User: The target is a DUF465 domain-containing protein from Candidatus Schekmanbacteria: MEDIESLIKTLKSQNEEYRNLEKSHKEYEEQLRELDKIRYPSPEETIEINRIKKLKLQGKDRMESILNEFKRKLETSRA

The starting binder is a nanobody: EVQLVESGGGVVQPGGSLRLSCVASRIPVSSISIAWYRQTPGNQRDWLATIFLSGRIVYADSVKGRFTVSRDNAKNTVYLQMNSLRPEDTALYYCRDQDGFYWGQGTLVTVSS

Where do they meet?

Expert: On a mostly helical stretch of the target from K23 to L55, where glutamates and basic residues surround the hydrophobic L35, I38, I52 and L55. The nanobody approaches with its framework, CDR2 and CDR3. Numbering runs sequentially along each chain, not by an antibody scheme. All structures and binding effects here are computed predictions, not experimental findings.

User: What does Y59L do in the binder's CDR2?

Expert: It comes out ahead in the prediction and becomes the running best. The tyrosine only grazes target E34, and leucine is just as marginal against E30 and E34. Framework contacts shift, with binder Q44 gaining a hydrogen bond to target N20 and binder R45 losing its salt bridge to target E27, but nothing clearly explains the gain.

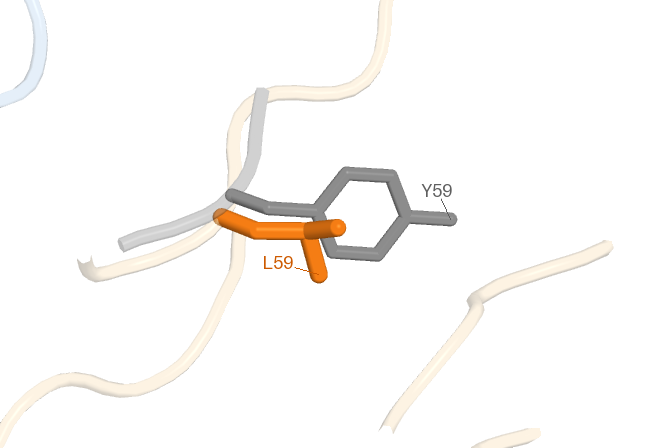
Y59L, with the old side chain gray and the new one orange; target residues, blue in these close-ups, are too distant to appear here. The close-ups each come from a single predicted structure, whose polar contacts are dashed; only those that persist from model to model count as bonds in the text.

User: And V58A, next door?

Expert: Predicted binding is greatly reduced. Valine rests against target Q31, E34 and L35, whereas alanine no longer reaches L35. Losing that hydrophobic contact probably costs more than a new salt bridge from binder D61 to target R33 repays. V58 stays.

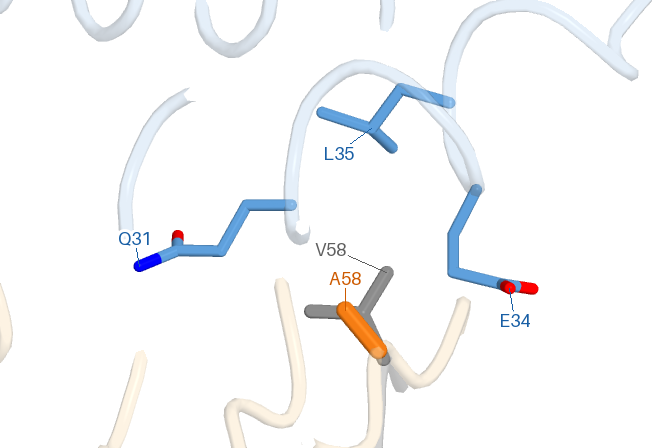
V58A beside target Q31, E34 and L35.

User: What about V58Y together with D99Q in CDR3?

Expert: This variant falls far behind in the prediction and is dropped. It has no reliable modelled placement, so its contacts cannot be read. Tyrosine may crowd the space valine fills by target L35, and glutamine lacks the charge for D99's salt bridge to target R51. Either could be responsible.

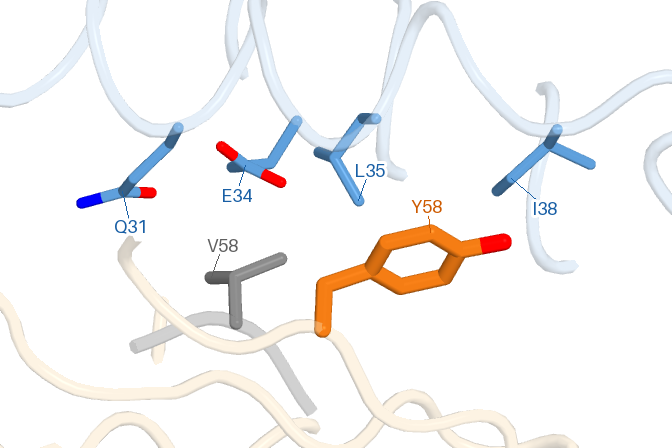
V58Y with target Q31, E34, L35 and I38.

User: How does R56K with D99E fare?

Expert: Predicted binding drops sharply, and neither mutation is kept. Binder E99 still pairs with target R51. Lysine at 56 touches target L35 and I38 but loses the arginine's salt bridge to target E45. That makes R56K the likelier cause, though this pair cannot separate the two.

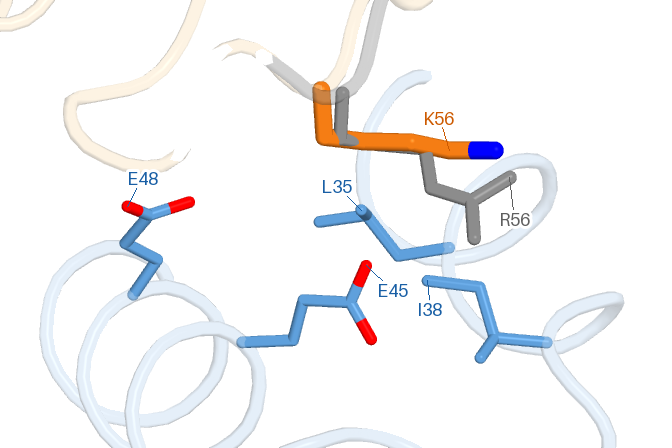
R56K among target L35, I38, E45 and E48.

User: What happens with V58I and L59F?

Expert: Predicted binding is improved, and both enter the running best. Isoleucine keeps valine's contacts with target Q31, E34 and L35, and its extra carbon may fill that space more snugly. Binder F59 only brushes target E34, while binder R56 settles against target E45. The credit belongs to the pair.

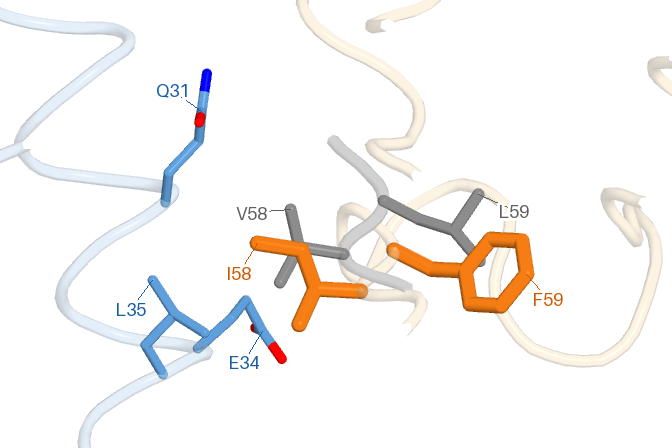
V58I and L59F near target Q31, E34 and L35.

User: What does D99E do alone?

Expert: It leaves predicted binding essentially unchanged, so D99 stays. Both acids form a salt bridge with target R51, apparently tolerating the difference in length. This adds to the suspicion that R56K caused the earlier pair's loss, although the background now differs a little.

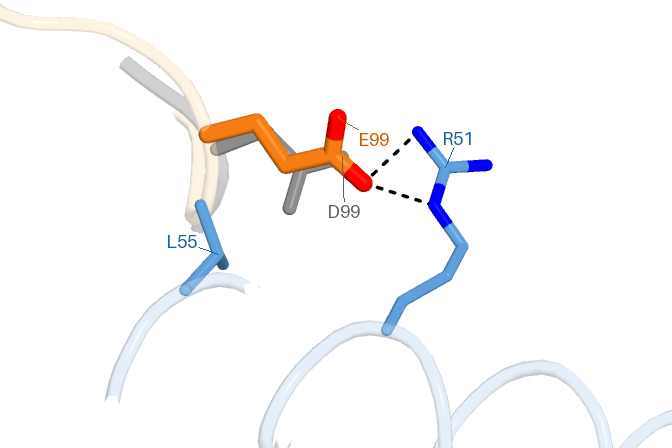
D99E with target R51 and L55.

User: How about F52V in CDR2?

Expert: The prediction puts it far behind, and F52 stays. The phenylalanine ring lies across target L35, E48 and I52, while valine reaches only E48. Hydrogen bonds rearrange nearby, but the likely cost is uncovering the leucine and isoleucine: valine is hydrophobic, yet seems too short to span them.

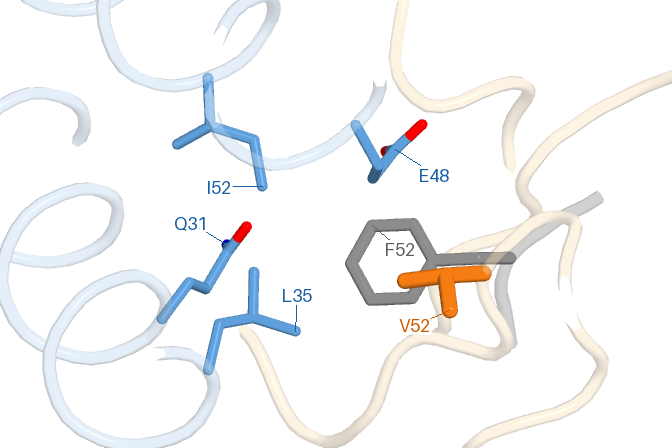
F52V with target Q31, L35, E48 and I52.

User: And S54R in the same loop?

Expert: Predicted binding is much reduced, so it is not carried forward. Serine hydrogen-bonds to target E48 through both backbone and side chain. Arginine gives that up for a salt bridge with target E44, which in this design appears a poor trade. A charge that complements an acidic surface is no guarantee of a gain.

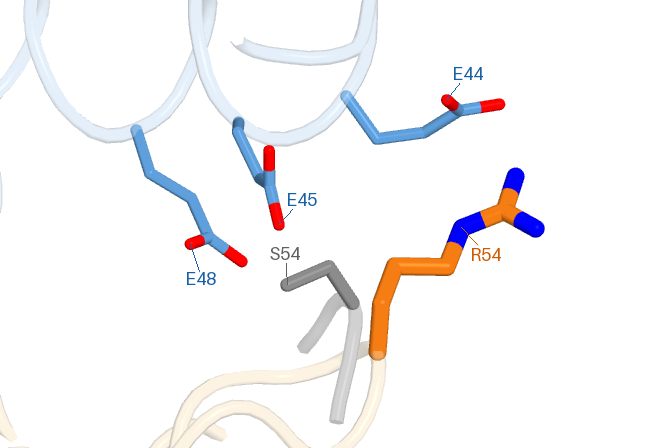
S54R near target E44, E45 and E48.

User: What comes of D99Y?

Expert: It comes out ahead in the prediction and joins the running best. Aspartate's contact is with target R51. Tyrosine gives up that salt bridge but lies against target E48, R51 and L55 and hydrogen-bonds to E48. Broader coverage, including the nonpolar part of the arginine, plausibly explains the gain. Binder S33 also bonds to E48 while binder S54 lets go, so the S54 bonds are not indispensable.

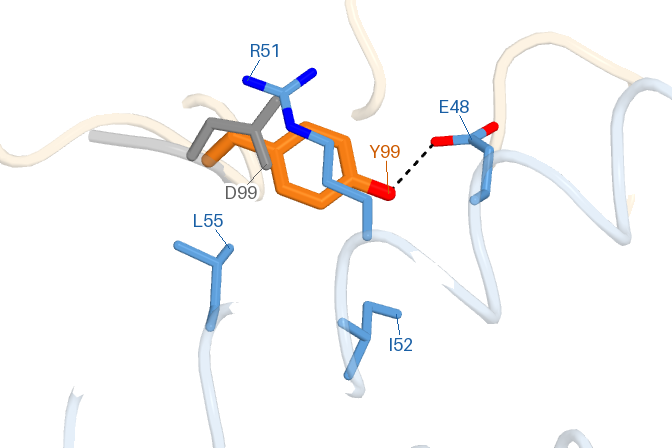
D99Y with target E48, R51, I52 and L55.

User: What about R56G combined with Y99F?

Expert: Predicted binding is reduced, and both are discarded. Glycine loses the arginine's contact with target I38 and its salt bridge to target E45. Phenylalanine still covers target E48, R51 and L55 and adds I52, but has no hydroxyl to bond with E48. Either loss could matter.

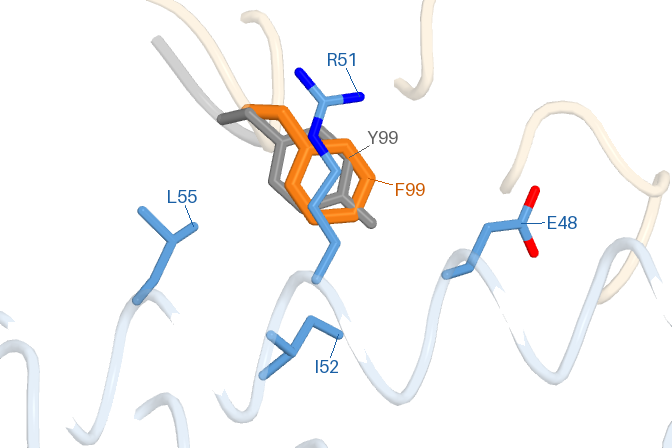
Y99F with target E48, R51, I52 and L55.

User: What is the result of F52N?

Expert: A large fall in predicted binding, so the running best stands. Asparagine hydrogen-bonds to target E45 but abandons the ring's contacts with target L35, E48 and I52. Binder L53 also loses its backbone bond to E48. A small polar group seems no substitute for covering the hydrophobic patch.

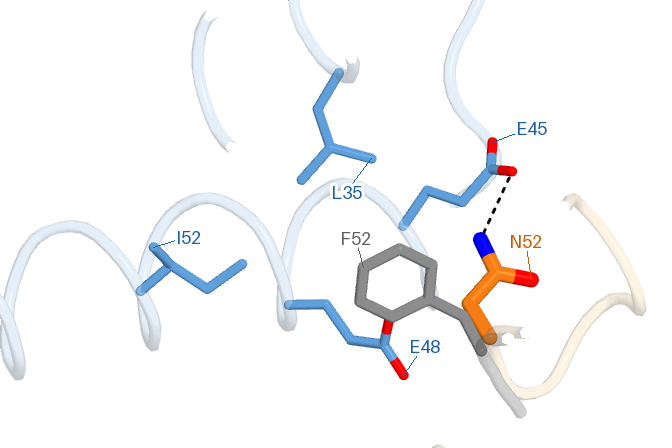
F52N with target L35, E45, E48 and I52.

User: And Y99P?

Expert: It lands far behind in the prediction, and Y99 stays. Proline leaves target E48, R51 and L55 altogether and sits against target Y28, while binder Q98 loses its hydrogen bond to target Q31. Besides removing the aromatic ring, proline restricts the backbone, which may push CDR3 into a different arrangement.

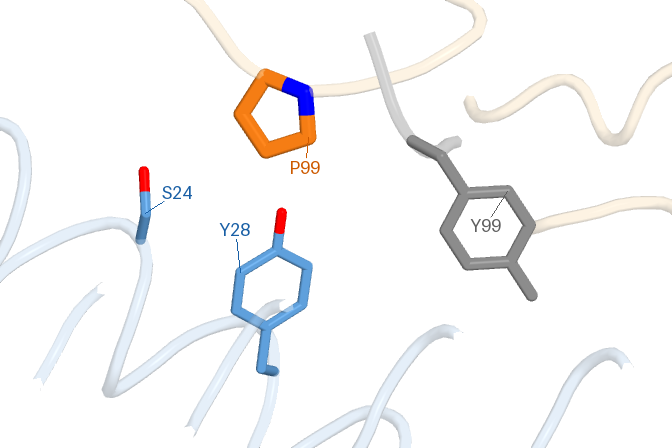
Y99P near target S24 and Y28, with the old binder laid onto the new pose.

User: How does L53F compare?

Expert: Predicted binding is about the same, so L53 is retained. With leucine, the contact is a backbone hydrogen bond to target E48. Phenylalanine instead leans on target E44 and E48. The exchange looks roughly even, perhaps because charged glutamates offer a ring little hydrophobic reward.

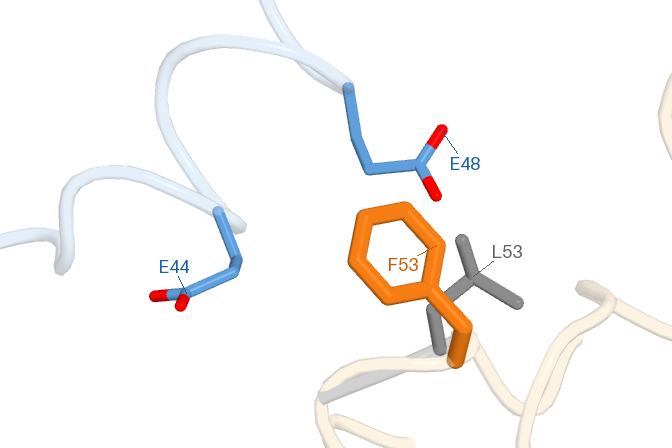
L53F beside target E44 and E48.

User: What about S54F with F59Y?

Expert: The pair comes out level in the prediction and is not adopted. Phenylalanine at 54 touches target E44, as serine now does, and either ring at 59 only skims target E34. Binder S33 and L53 lose their hydrogen bonds to target E48 with no evident net cost. Position 54 can apparently take bulk here, so size alone is unlikely to explain S54R.

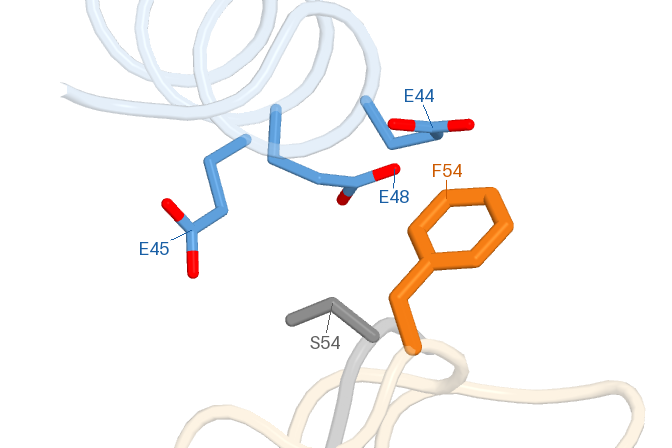
S54F near target E44, E45 and E48.

User: What does F52E do?

Expert: Predicted binding is severely reduced, and F52 remains. The variant cannot be placed on the target with confidence, so any explanation rests on chemistry. Glutamate would remove the ring from target L35 and I52 and put a negative charge near target E48.

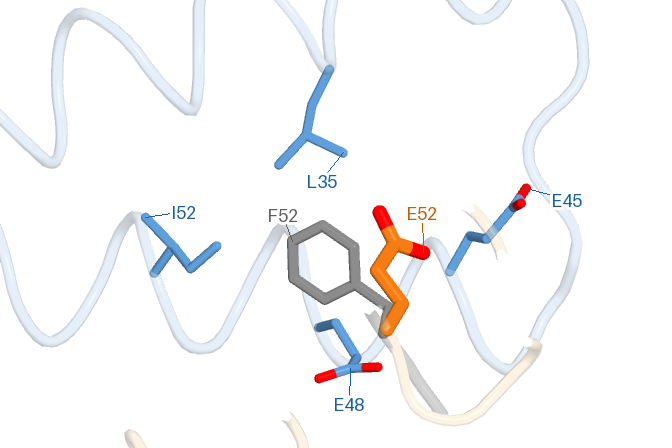
F52E laid onto the earlier design's pose, with target L35, E45, E48 and I52.

User: How does Y99I turn out?

Expert: Far behind in the prediction, so tyrosine is kept. Isoleucine makes only glancing contact with target R51, losing L55 and the hydrogen bond to E48. Hydrophobicity alone seems insufficient: this branched chain offers neither tyrosine's flat reach nor the salt bridge of an acid.

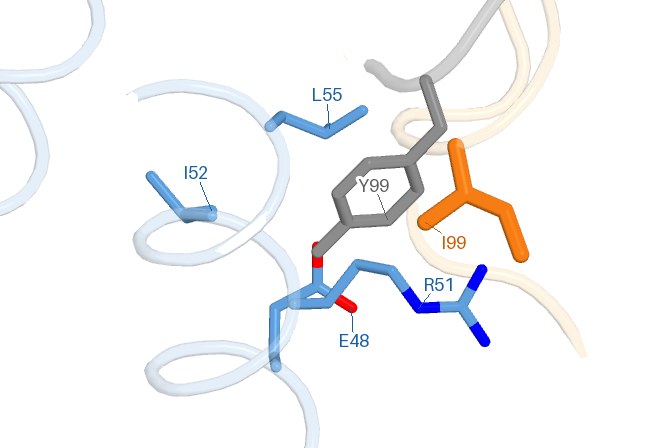
Y99I with target E48, R51, I52 and L55.

User: And R56K paired with Y99L?

Expert: Predicted binding is heavily reduced, and neither is taken forward. Lysine keeps target I38 but again misses the salt bridge to target E45. Leucine touches target R51 without reaching E48 or L55, and binder F52 slips off target I52. With several contacts weakened together, the blame cannot be divided.

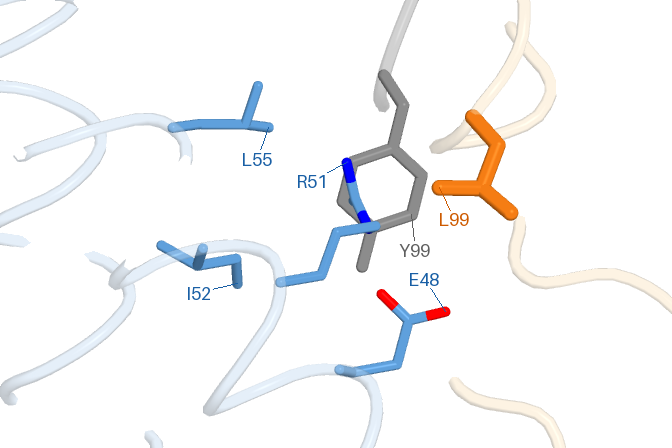
Y99L with target E48, R51, I52 and L55.

User: What about S33E in CDR1 with Y99V?

Expert: This variant comes out behind in the prediction and is set aside. Binder E33 gains a salt bridge to target R51, but replaces serine's hydrogen bond to target E48 with a nearby like charge. Valine touches target R51 and L55 and loses E48. The new salt bridge may cushion the loss of the ring, though neither mutation is tested alone.

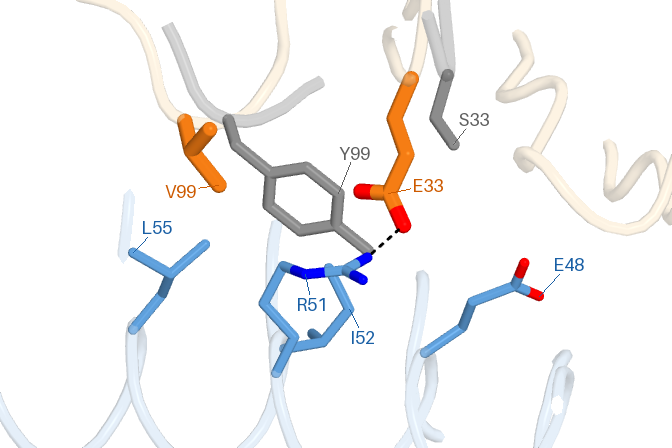
Y99V and S33E with target E48, R51, I52 and L55.

User: Which design is best overall?

Expert: The one carrying V58I, Y59F (by way of leucine) and D99Y. It is far ahead of the start in predicted binding, with a confidently modelled interface. Its sequence is: EVQLVESGGGVVQPGGSLRLSCVASRIPVSSISIAWYRQTPGNQRDWLATIFLSGRIIFADSVKGRFTVSRDNAKNTVYLQMNSLRPEDTALYYCRDQYGFYWGQGTLVTVSS

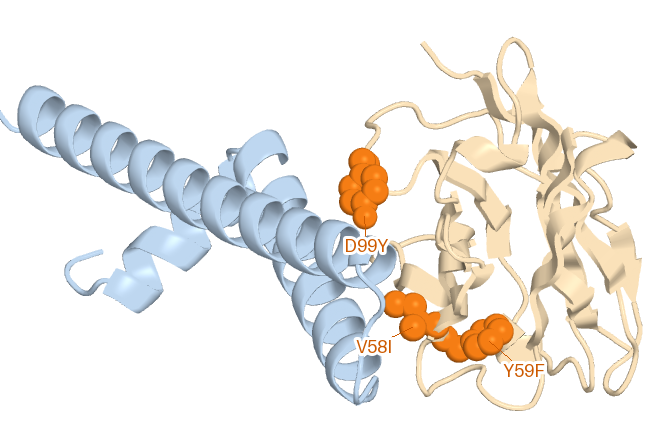
The final complex, with the target pale blue, the binder pale orange and side chains that differ from the start as orange spheres.

User: So what does this target want from a binder?

Expert: The predictions favor covering its hydrophobic residues while pairing with the glutamates around them. Binder position 52 does best with phenylalanine spanning target L35 and I52. Position 99 favors tyrosine, lying along target R51 and L55 and hydrogen-bonding to E48, with an acid paired to R51 as a weaker option. Position 58 suits a medium, branched hydrophobic residue that reaches target L35. Position 56 appears to prefer arginine, touching target I38 and pairing with E45, though it is only ever changed alongside another residue.

Binder Y37, R45, W47 and Q98 meet the target from K23 to Q31, and binder K64 pairs with target E34, but none is tested by mutation. Binder positions 53, 54 and 59 look more tolerant. The predictions argue against small, polar or acidic residues at 52, alanine at 58, arginine at 54, and proline or aliphatic side chains in place of the tyrosine at 99.